The starting design was a 64-residue minibinder with two helices joined by a loop, both lying against a PPOX class F420-dependent oxidoreductase from Actinomycetota. All structures and binding effects described here were computed rather than measured, and may be mistaken.

Target sequence: MAIYENQYVSITTYTKDGSEKNCPIWIVGLDNKELGFTTDSTSWKVRRISHTPRVELRPCDSRGNVVEGTEVVSGFARLVSGHEFQTVHDAVKAKYGFQFSLIVFLGGIKNFFRKVSSSSCGVIITVD

Starting design: MSLEQQIKMREQLKTIEKAAGHLLEYIEEQEKKGKKADPETVDDWLDFISNPLGFLIEDFRANN

Predicted complex (target, then binder):
Amino acid sequence: MAIYENQYVSITTYTKDGSEKNCPIWIVGLDNKELGFTTDSTSWKVRRISHTPRVELRPCDSRGNVVEGTEVVSGFARLVSGHEFQTVHDAVKAKYGFQFSLIVFLGGIKNFFRKVSSSSCGVIITVD
Amino acid sequence: MSLEQQIKMREQLKTIEKAAGHLLEYIEEQEKKGKKADPETVDDWLDFISNPLGFLIEDFRANN
Repeated sequence: MAIYENQYVSITTYTKDGSEKNCPIWIVGLDNKELGFTTDSTSWKVRRISHTPRVELRPCDSRGNVVEGTEVVSGFARLVSGHEFQTVHDAVKAKYGFQFSLIVFLGGIKNFFRKVSSSSCGVIITVD
Repeated sequence: MSLEQQIKMREQLKTIEKAAGHLLEYIEEQEKKGKKADPETVDDWLDFISNPLGFLIEDFRANN
């Protein structure tokens, strides 16, 4: 079972002093055997990834409990915006059942300047 | 809201509830120890919760 087939995974990121921080993420699979998730560009995990791109992944439940007997998947994370962010964002919506609404783009463009979180960014993980 | 949307809403709200429950337990554990909760831990869990919440709001409003 590929790691992106799990509903949630726990991501390990590292502080500057090498401490581990673990939390669940909304994981997706991407083309070229990459993984992705979305986050806020001002989040602490983004700061950790910015200085230490090494990450580890393990399947977990929605409370962050790691699934026993699963292997750690290691990789390197990079922050993405623009088109790459949109690719990750759309994959998250597709996997978790969120529907892209065309109402934003139809004749009533009332939400034209409503942003999908103005500080949203994507993270792409290249697996070792 | 369609029945399909309602089922998805319930599922995502359950996920948010469980994640929020974990964060609450963490904060309460720190208080019992006389400690402040670690802001990086709190932020990590708030980020996990806020992501699906933002999608739920967008999807609900776009379709209702």

Along the binder's first helix, Gln12 and Thr15 rested on target Trp26, while Lys18, His22 and Glu25 gathered around target Arg63. The loop and the beginning of the second helix presented acidic residues to target Lys21, Lys45 and Arg48. Further along, binder Trp45 and Phe48 lay against target Pro24, and binder Phe55 met target His89, Val92, Lys93 and Phe98.

## Variant 1

D47R/E58A left predicted affinity essentially unchanged, and the starting design remained the incumbent. Binder residue 47 exchanged a salt bridge with target Lys45 for one with target Asp40, suggesting that either charge could find a partner here. Binder Ala58 gave up the bridge to target Lys93 and touched Phe100 instead.

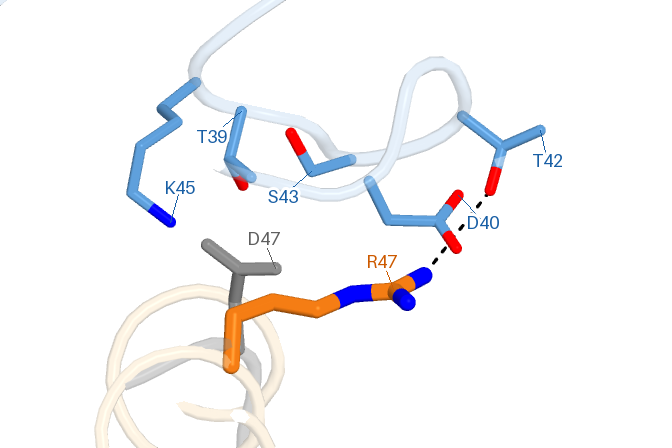
Binder D47R near target Asp40, Thr42 and Lys45, with the old side chain in gray, the new one in orange and target residues in blue. Only one of the repeated predictions is pictured each time, with dashes for its possible hydrogen bonds; the text counts only contacts that most of the models share.

## Variant 2

E40Y/D59S gave a predicted loss. Binder Tyr40 still lay against target Lys21 and Trp44, but its neutral ring could not replace the salt bridge to Arg48. At binder position 59, the hydrogen bond shifted from the backbone of target Gln99 to that of Phe98. Either change may have contributed.

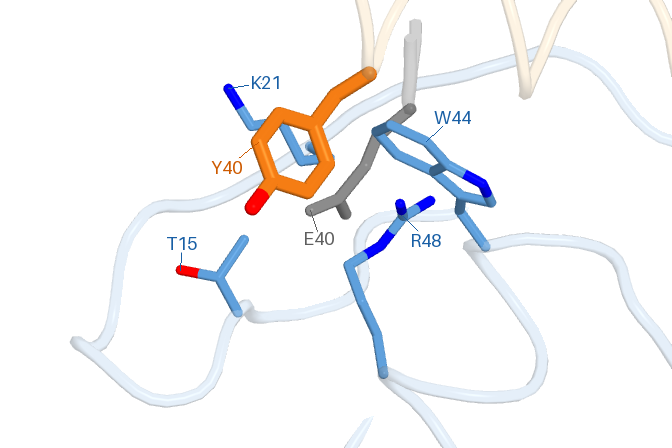
Binder E40Y beside target Lys21, Trp44 and Arg48.

## Variant 3

With K18G/P52R, predicted affinity rose, and this variant became the incumbent. Binder residue 18 lost its backbone hydrogen bond to target Arg63, while Arg52 rested on target Trp26 as proline had. Binder Gln5 and Lys8 took over from Gln12 against target Phe98, hinting at a resettled first helix, but the contacts did not clearly explain the gain.

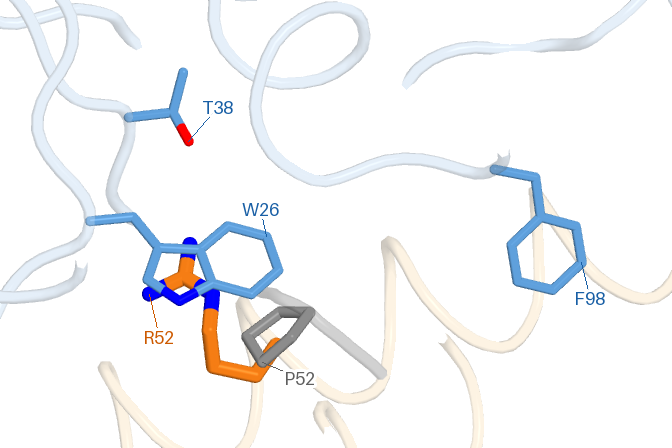
Binder P52R with target Trp26, Thr38 and Phe98.

## Variant 4

T15V/N63Y was expected to be a weaker binder than the new incumbent. Valine resembles threonine in shape but has no hydroxyl, so binder residue 15 stayed against target Tyr8 without hydrogen bonding to it. Binder Phe48 also lost touch with that tyrosine. New contacts from binder Tyr63 to target Phe98 and Phe100 apparently did not compensate.

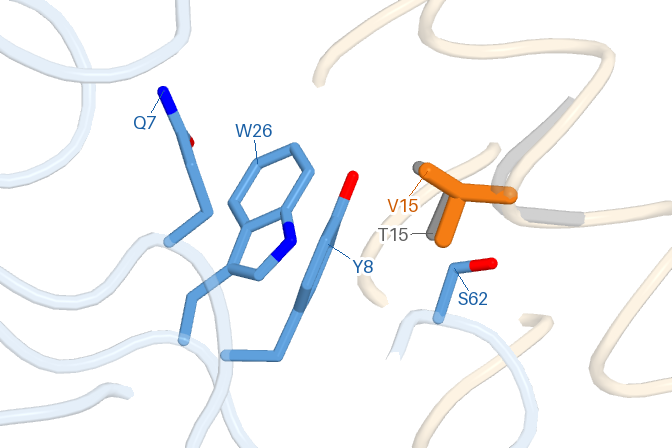
Binder T15V near target Tyr8, Trp26 and Ser62.

## Variant 5

Predicted affinity fell with E25D/R52Y/N63W. Binder Asp25 kept the salt bridge to target Arg63, Tyr52 reached target Tyr8 as well as Trp26, and Trp63 lay on target Gln99 and Ile103. However, binder Asn51 and Phe55 lost their respective links to target Thr38 and His89, so the added rings may have disturbed the second helix's seating.

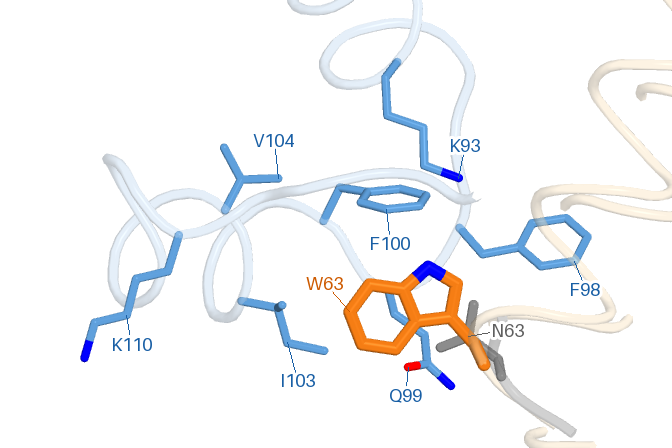
Binder N63W near target Phe98, Gln99 and Ile103.

## Variant 6

Q5M/A19S/R52V produced a large predicted gain and became the incumbent, carrying K18G with it. Binder Ser19 formed hydrogen bonds to the backbone of target Ser62, which alanine had only grazed. The flexible, nonpolar Met5 covered target Gln99 as well as Phe98, and Val52 offered target Trp26 a compact hydrophobic partner. Each was a plausible contributor, though none was tested alone.

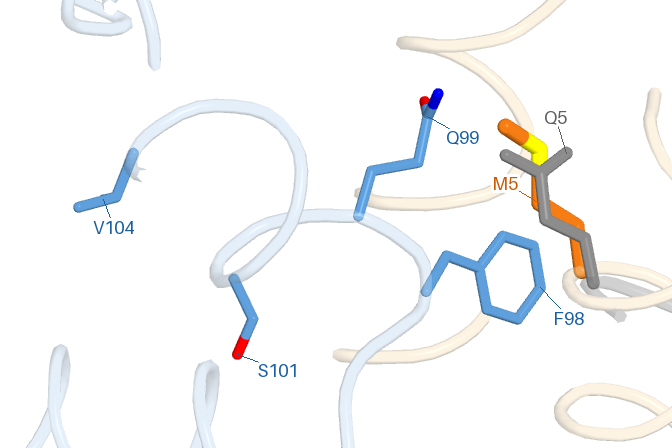
Binder Q5M beside target Phe98 and Gln99.

## Variant 7

W45H/F48N/N51R led to a large predicted loss. Binder Trp45 had spanned target Cys23, Pro24, Arg63 and Gly64, whereas histidine retained only Cys23. Binder Phe48 had covered target Tyr8, Pro24, Ile25 and Trp26, a surface that asparagine scarcely reached. The lost aromatic packing probably outweighed the contacts of binder Arg51 with target Thr38, Thr39 and Ser120.

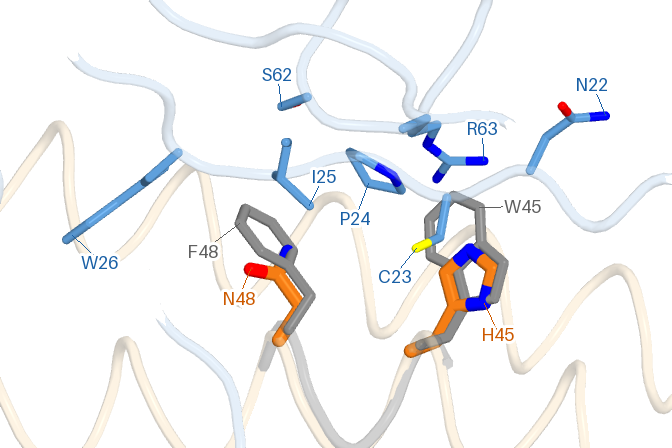
Binder W45H/F48N against target Cys23, Pro24, Ile25 and Trp26.

## Variant 8

H22D/D47R/F55I was expected to be a much weaker binder. At binder position 22, a salt bridge to target Arg63 replaced the hydrogen bond to its backbone, and the smaller Ile55 no longer reached target His89. Binder Arg47 again paired with target Asp40. Since D47R had been tolerated in variant 1, the other substitutions seemed likelier causes, although the background differed.

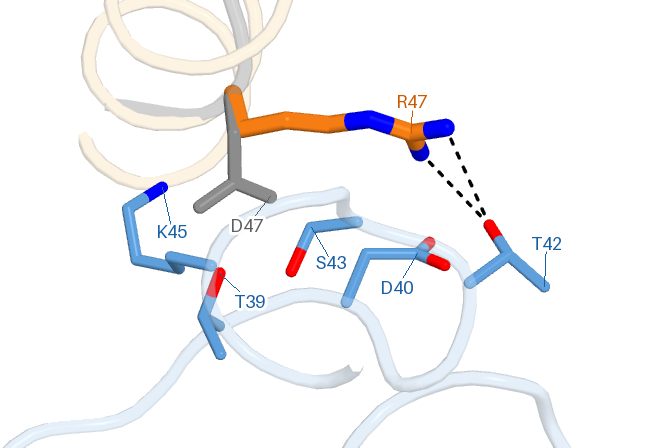
Binder D47R among target Thr39, Asp40, Thr42, Ser43 and Lys45.

## Variant 9

E40V/D43V lowered predicted affinity. Both binder valines touched target Trp44, but the salt bridge to target Arg48 and the hydrogen bond to the Trp44 backbone disappeared. Nearby, binder Asp47 lost its hydrogen bonds to target Thr39 and Asp40. Nonpolar contact appeared to be a poor replacement for this polar network.

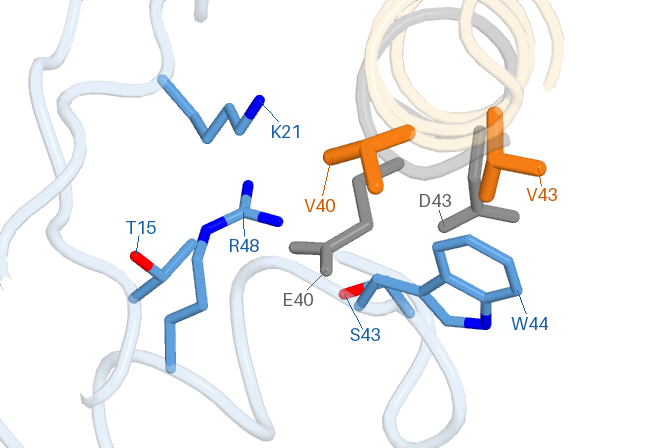
Binder E40V/D43V near target Lys21, Trp44 and Arg48.

## Variant 10

For M9Y/G21M/D44W, the result was a predicted loss. The tryptophan at binder position 44 made broad contact with the target but sacrificed salt bridges to Lys45 and Arg48, which plausibly mattered more on this basic patch. Binder Met21 gained contact with target Arg63, while Tyr9 lost the contact that methionine had made with target Phe98.

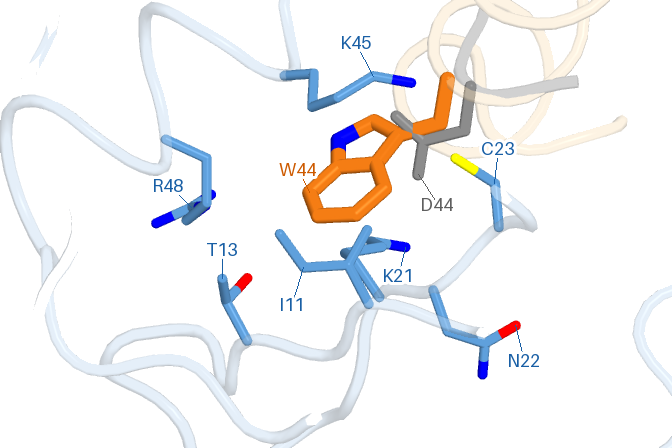
Binder D44W among target Lys21, Cys23, Lys45 and Arg48.

## Variant 11

S19D/H22D/W45Q was expected to bind more weakly than the incumbent. Binder Asp19 lost the hydrogen bonds to target Ser62, and Gln45 only skimmed target Cys23 and Pro24. Binder Asp22 formed a salt bridge with target Arg63 as Glu25 lost its own, so the extra acid seemed merely to replace an existing partner.

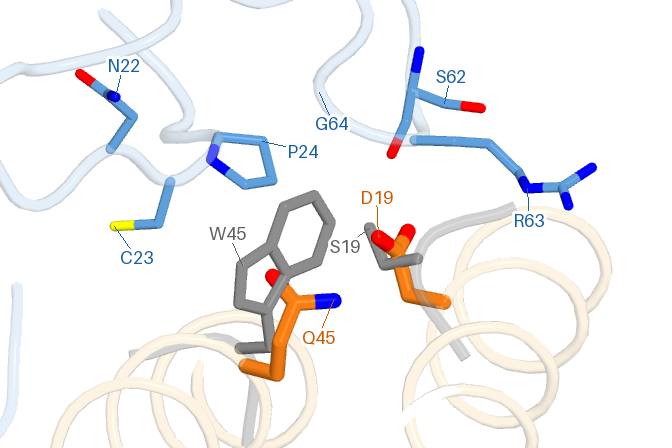
Binder S19D/W45Q near target Cys23, Pro24, Ser62 and Arg63.

## Variant 12

Predicted affinity fell sharply with T15F/W45L/E58I. Binder Phe15 traded its hydrogen bond to target Tyr8 for wider packing that included Gln7, Trp26 and Tyr96. Binder Leu45 held only target Pro24, and Ile58 touched target Lys115 instead of bridging to Lys93. Binder Ser19 also lost its bonds to target Ser62, suggesting that the redistributed bulk had shifted the first helix.

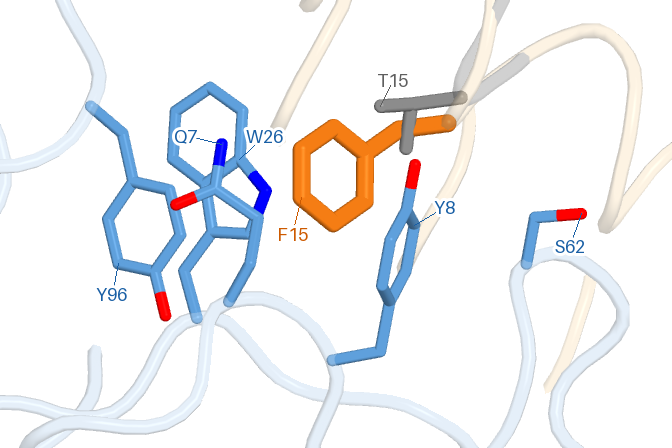
Binder T15F among target Gln7, Tyr8, Trp26 and Tyr96.

## Variant 13

E25D/E40D made no appreciable difference to predicted affinity and was not carried forward. The shorter binder acids kept their respective salt bridges to target Arg63 and Arg48. Together with variants 2 and 9, this suggested that charge mattered more than side-chain length at binder position 40.

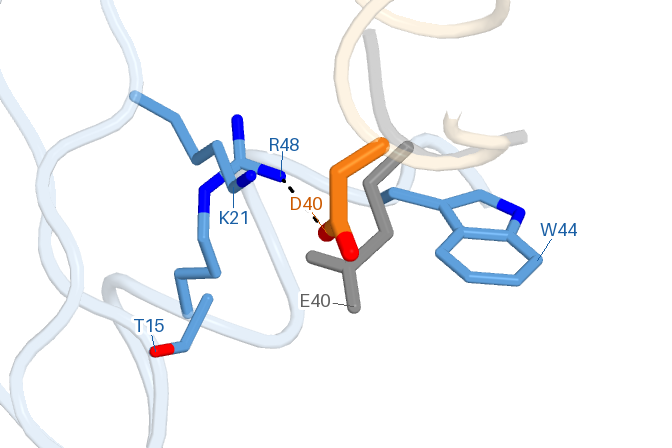
Binder E40D with target Lys21, Trp44 and Arg48.

## Variant 14

M1V/D43H/F60N brought a large predicted loss. Binder His43 lay against target Ser43 and Trp44 without the aspartate's hydrogen bond to the Trp44 backbone, although binder Asp44 picked up such a bond. Binder positions 1 and 60 had little target contact before or after. These modest changes did not account for the size of the loss.

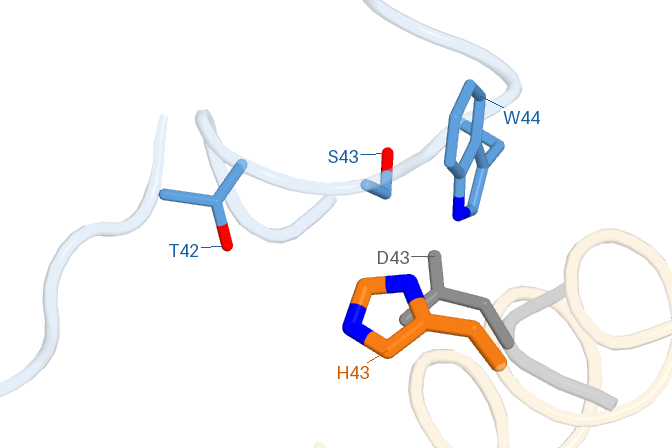
Binder D43H beside target Thr42, Ser43 and Trp44.

## Variant 15

Q12F/V52L/E58W was expected to be a far weaker binder. Binder Phe12 lacked the glutamine's hydrogen bond to the backbone of target Tyr96, and Trp58 replaced the salt bridge to target Lys93 with packing on Lys93, Ile109 and Phe112. Binder Leu52 extended to target Tyr8, while binder residues 12 and 48 both left target Trp26, possibly through crowding around that ring.

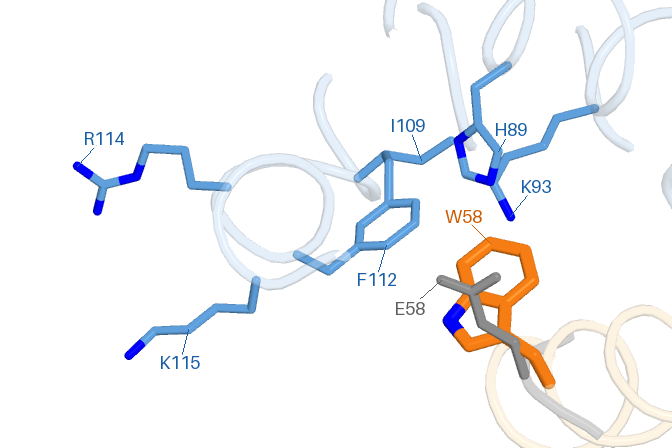
Binder E58W near target Lys93, Ile109 and Phe112.

## Variant 16

With Q12H/N63T, predicted affinity held about level, and the incumbent was retained. Unlike phenylalanine, histidine at binder position 12 preserved both the contact with target Trp26 and the hydrogen bond to the Tyr96 backbone, consistent with a preference for a polar group there. Binder Thr63 lost the hydrogen bond to target Gln99 at no evident cost.

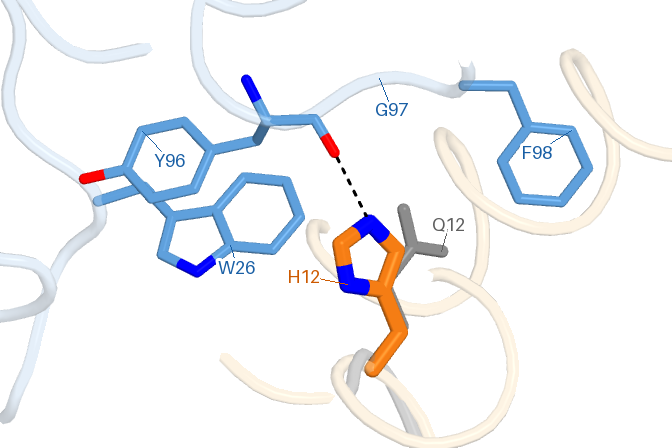
Binder Q12H with target Trp26, Tyr96 and Phe98.

## Variant 17

E25D/F48I/E58D resulted in a predicted loss. Binder Ile48 only brushed target Pro24, Ile25 and Trp26, which the phenyl ring had covered. Binder Asp25 kept its bridge to target Arg63, whereas Asp58 lost the one to target Lys93. Because E25D and removal of the acid at position 58 had been tolerated earlier, F48I was the likeliest cause.

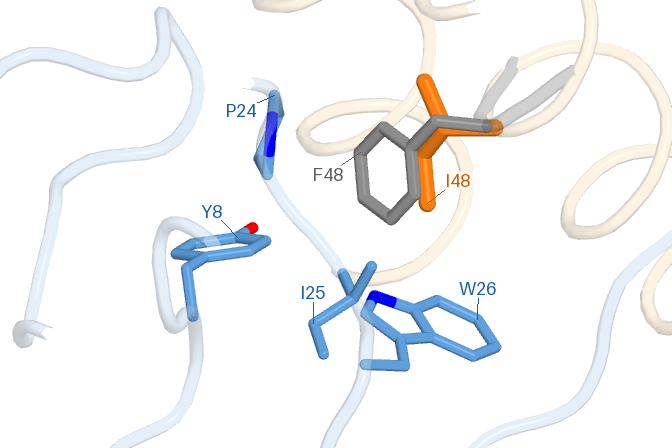
Binder F48I against target Tyr8, Pro24, Ile25 and Trp26.

## Variant 18

I7E/F48E caused a steep fall in predicted affinity. Binder position 7 made no lasting target contact in either form, while Glu48 retained only target Pro24 from the phenylalanine's partners. Placing a charge on this largely nonpolar surface was probably costly, though an indirect effect of I7E could not be excluded.

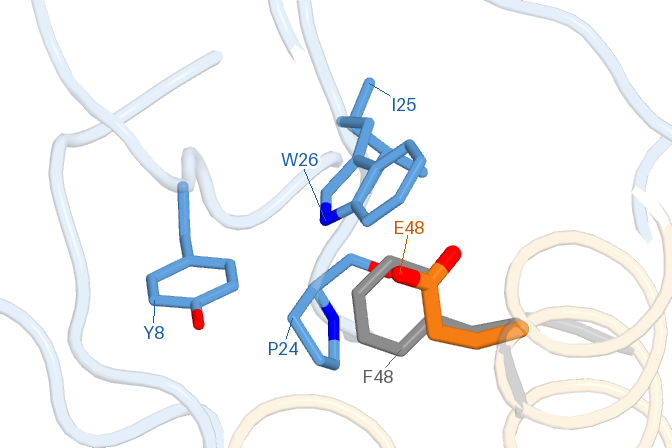
Binder F48E against target Tyr8, Pro24, Ile25 and Trp26.

## Variant 19

D38S/D59A/F60G registered a predicted loss. Binder Ser38 made a hydrogen bond to target Lys21 in place of a salt bridge. Binder Ala59 still touched target Phe98 but lost the hydrogen bond to its backbone and the bridge to Lys93. Glycine at binder position 60 may also have loosened the end of the helix.

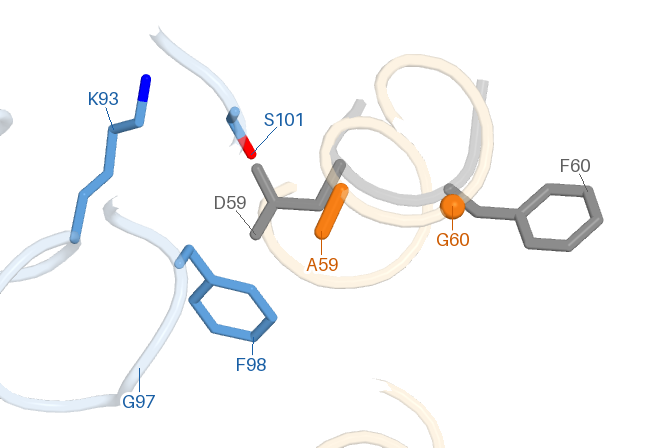
Binder D59A/F60G near target Lys93, Gly97 and Phe98.

## Final design and target preferences

The best design was variant 6, which differed from the start by Q5M/K18G/A19S/P52V and was expected to be a much stronger binder.

Final design: MSLEMQIKMREQLKTIEGSAGHLLEYIEEQEKKGKKADPETVDDWLDFISNVLGFLIEDFRANN

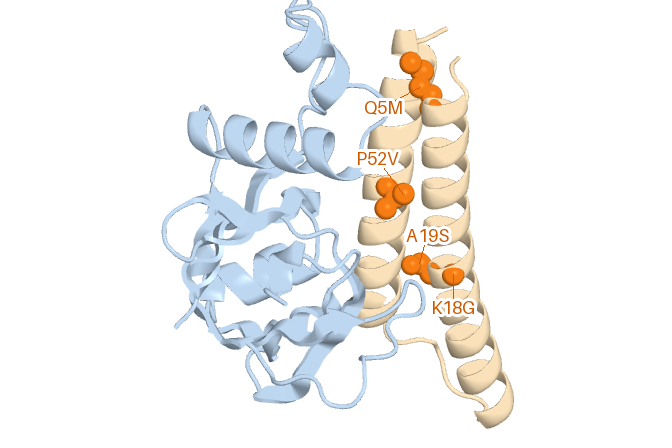
The final complex, with the target in pale blue, the binder in pale orange and side chains that differ from the start as orange spheres.

The predictions favored an aromatic center, with binder Trp45 spanning target Cys23, Pro24, Arg63 and Gly64, and binder Phe48 covering target Tyr8 and Pro24 to Trp26. Every variant that replaced either residue, or binder Phe55, lost predicted affinity. Around this center, the best design placed a compact Val52 on target Trp26 and a flexible Met5 on target Phe98. Because substitutions always came in groups, these individual preferences remained inferences.

The favored polar contacts came from binder acids at positions 38, 40, 43 and 44, facing target Lys21, Trp44, Lys45 and Arg48, and at position 59, facing target Lys93. On the first helix, the predictions favored hydrogen-bonding side chains: glutamine or histidine at 12, threonine at 15, serine at 19 and histidine at 22, directed at target Tyr96, Tyr8, Ser62 and Arg63, respectively. Binder positions 25, 47, 58 and 63 tolerated some change. The predictions argued against shrinking or charging the central aromatics, neutralizing the acids facing target Arg48, and exchanging hydrogen bonds or salt bridges for bulky rings, even where those rings touched more of the target.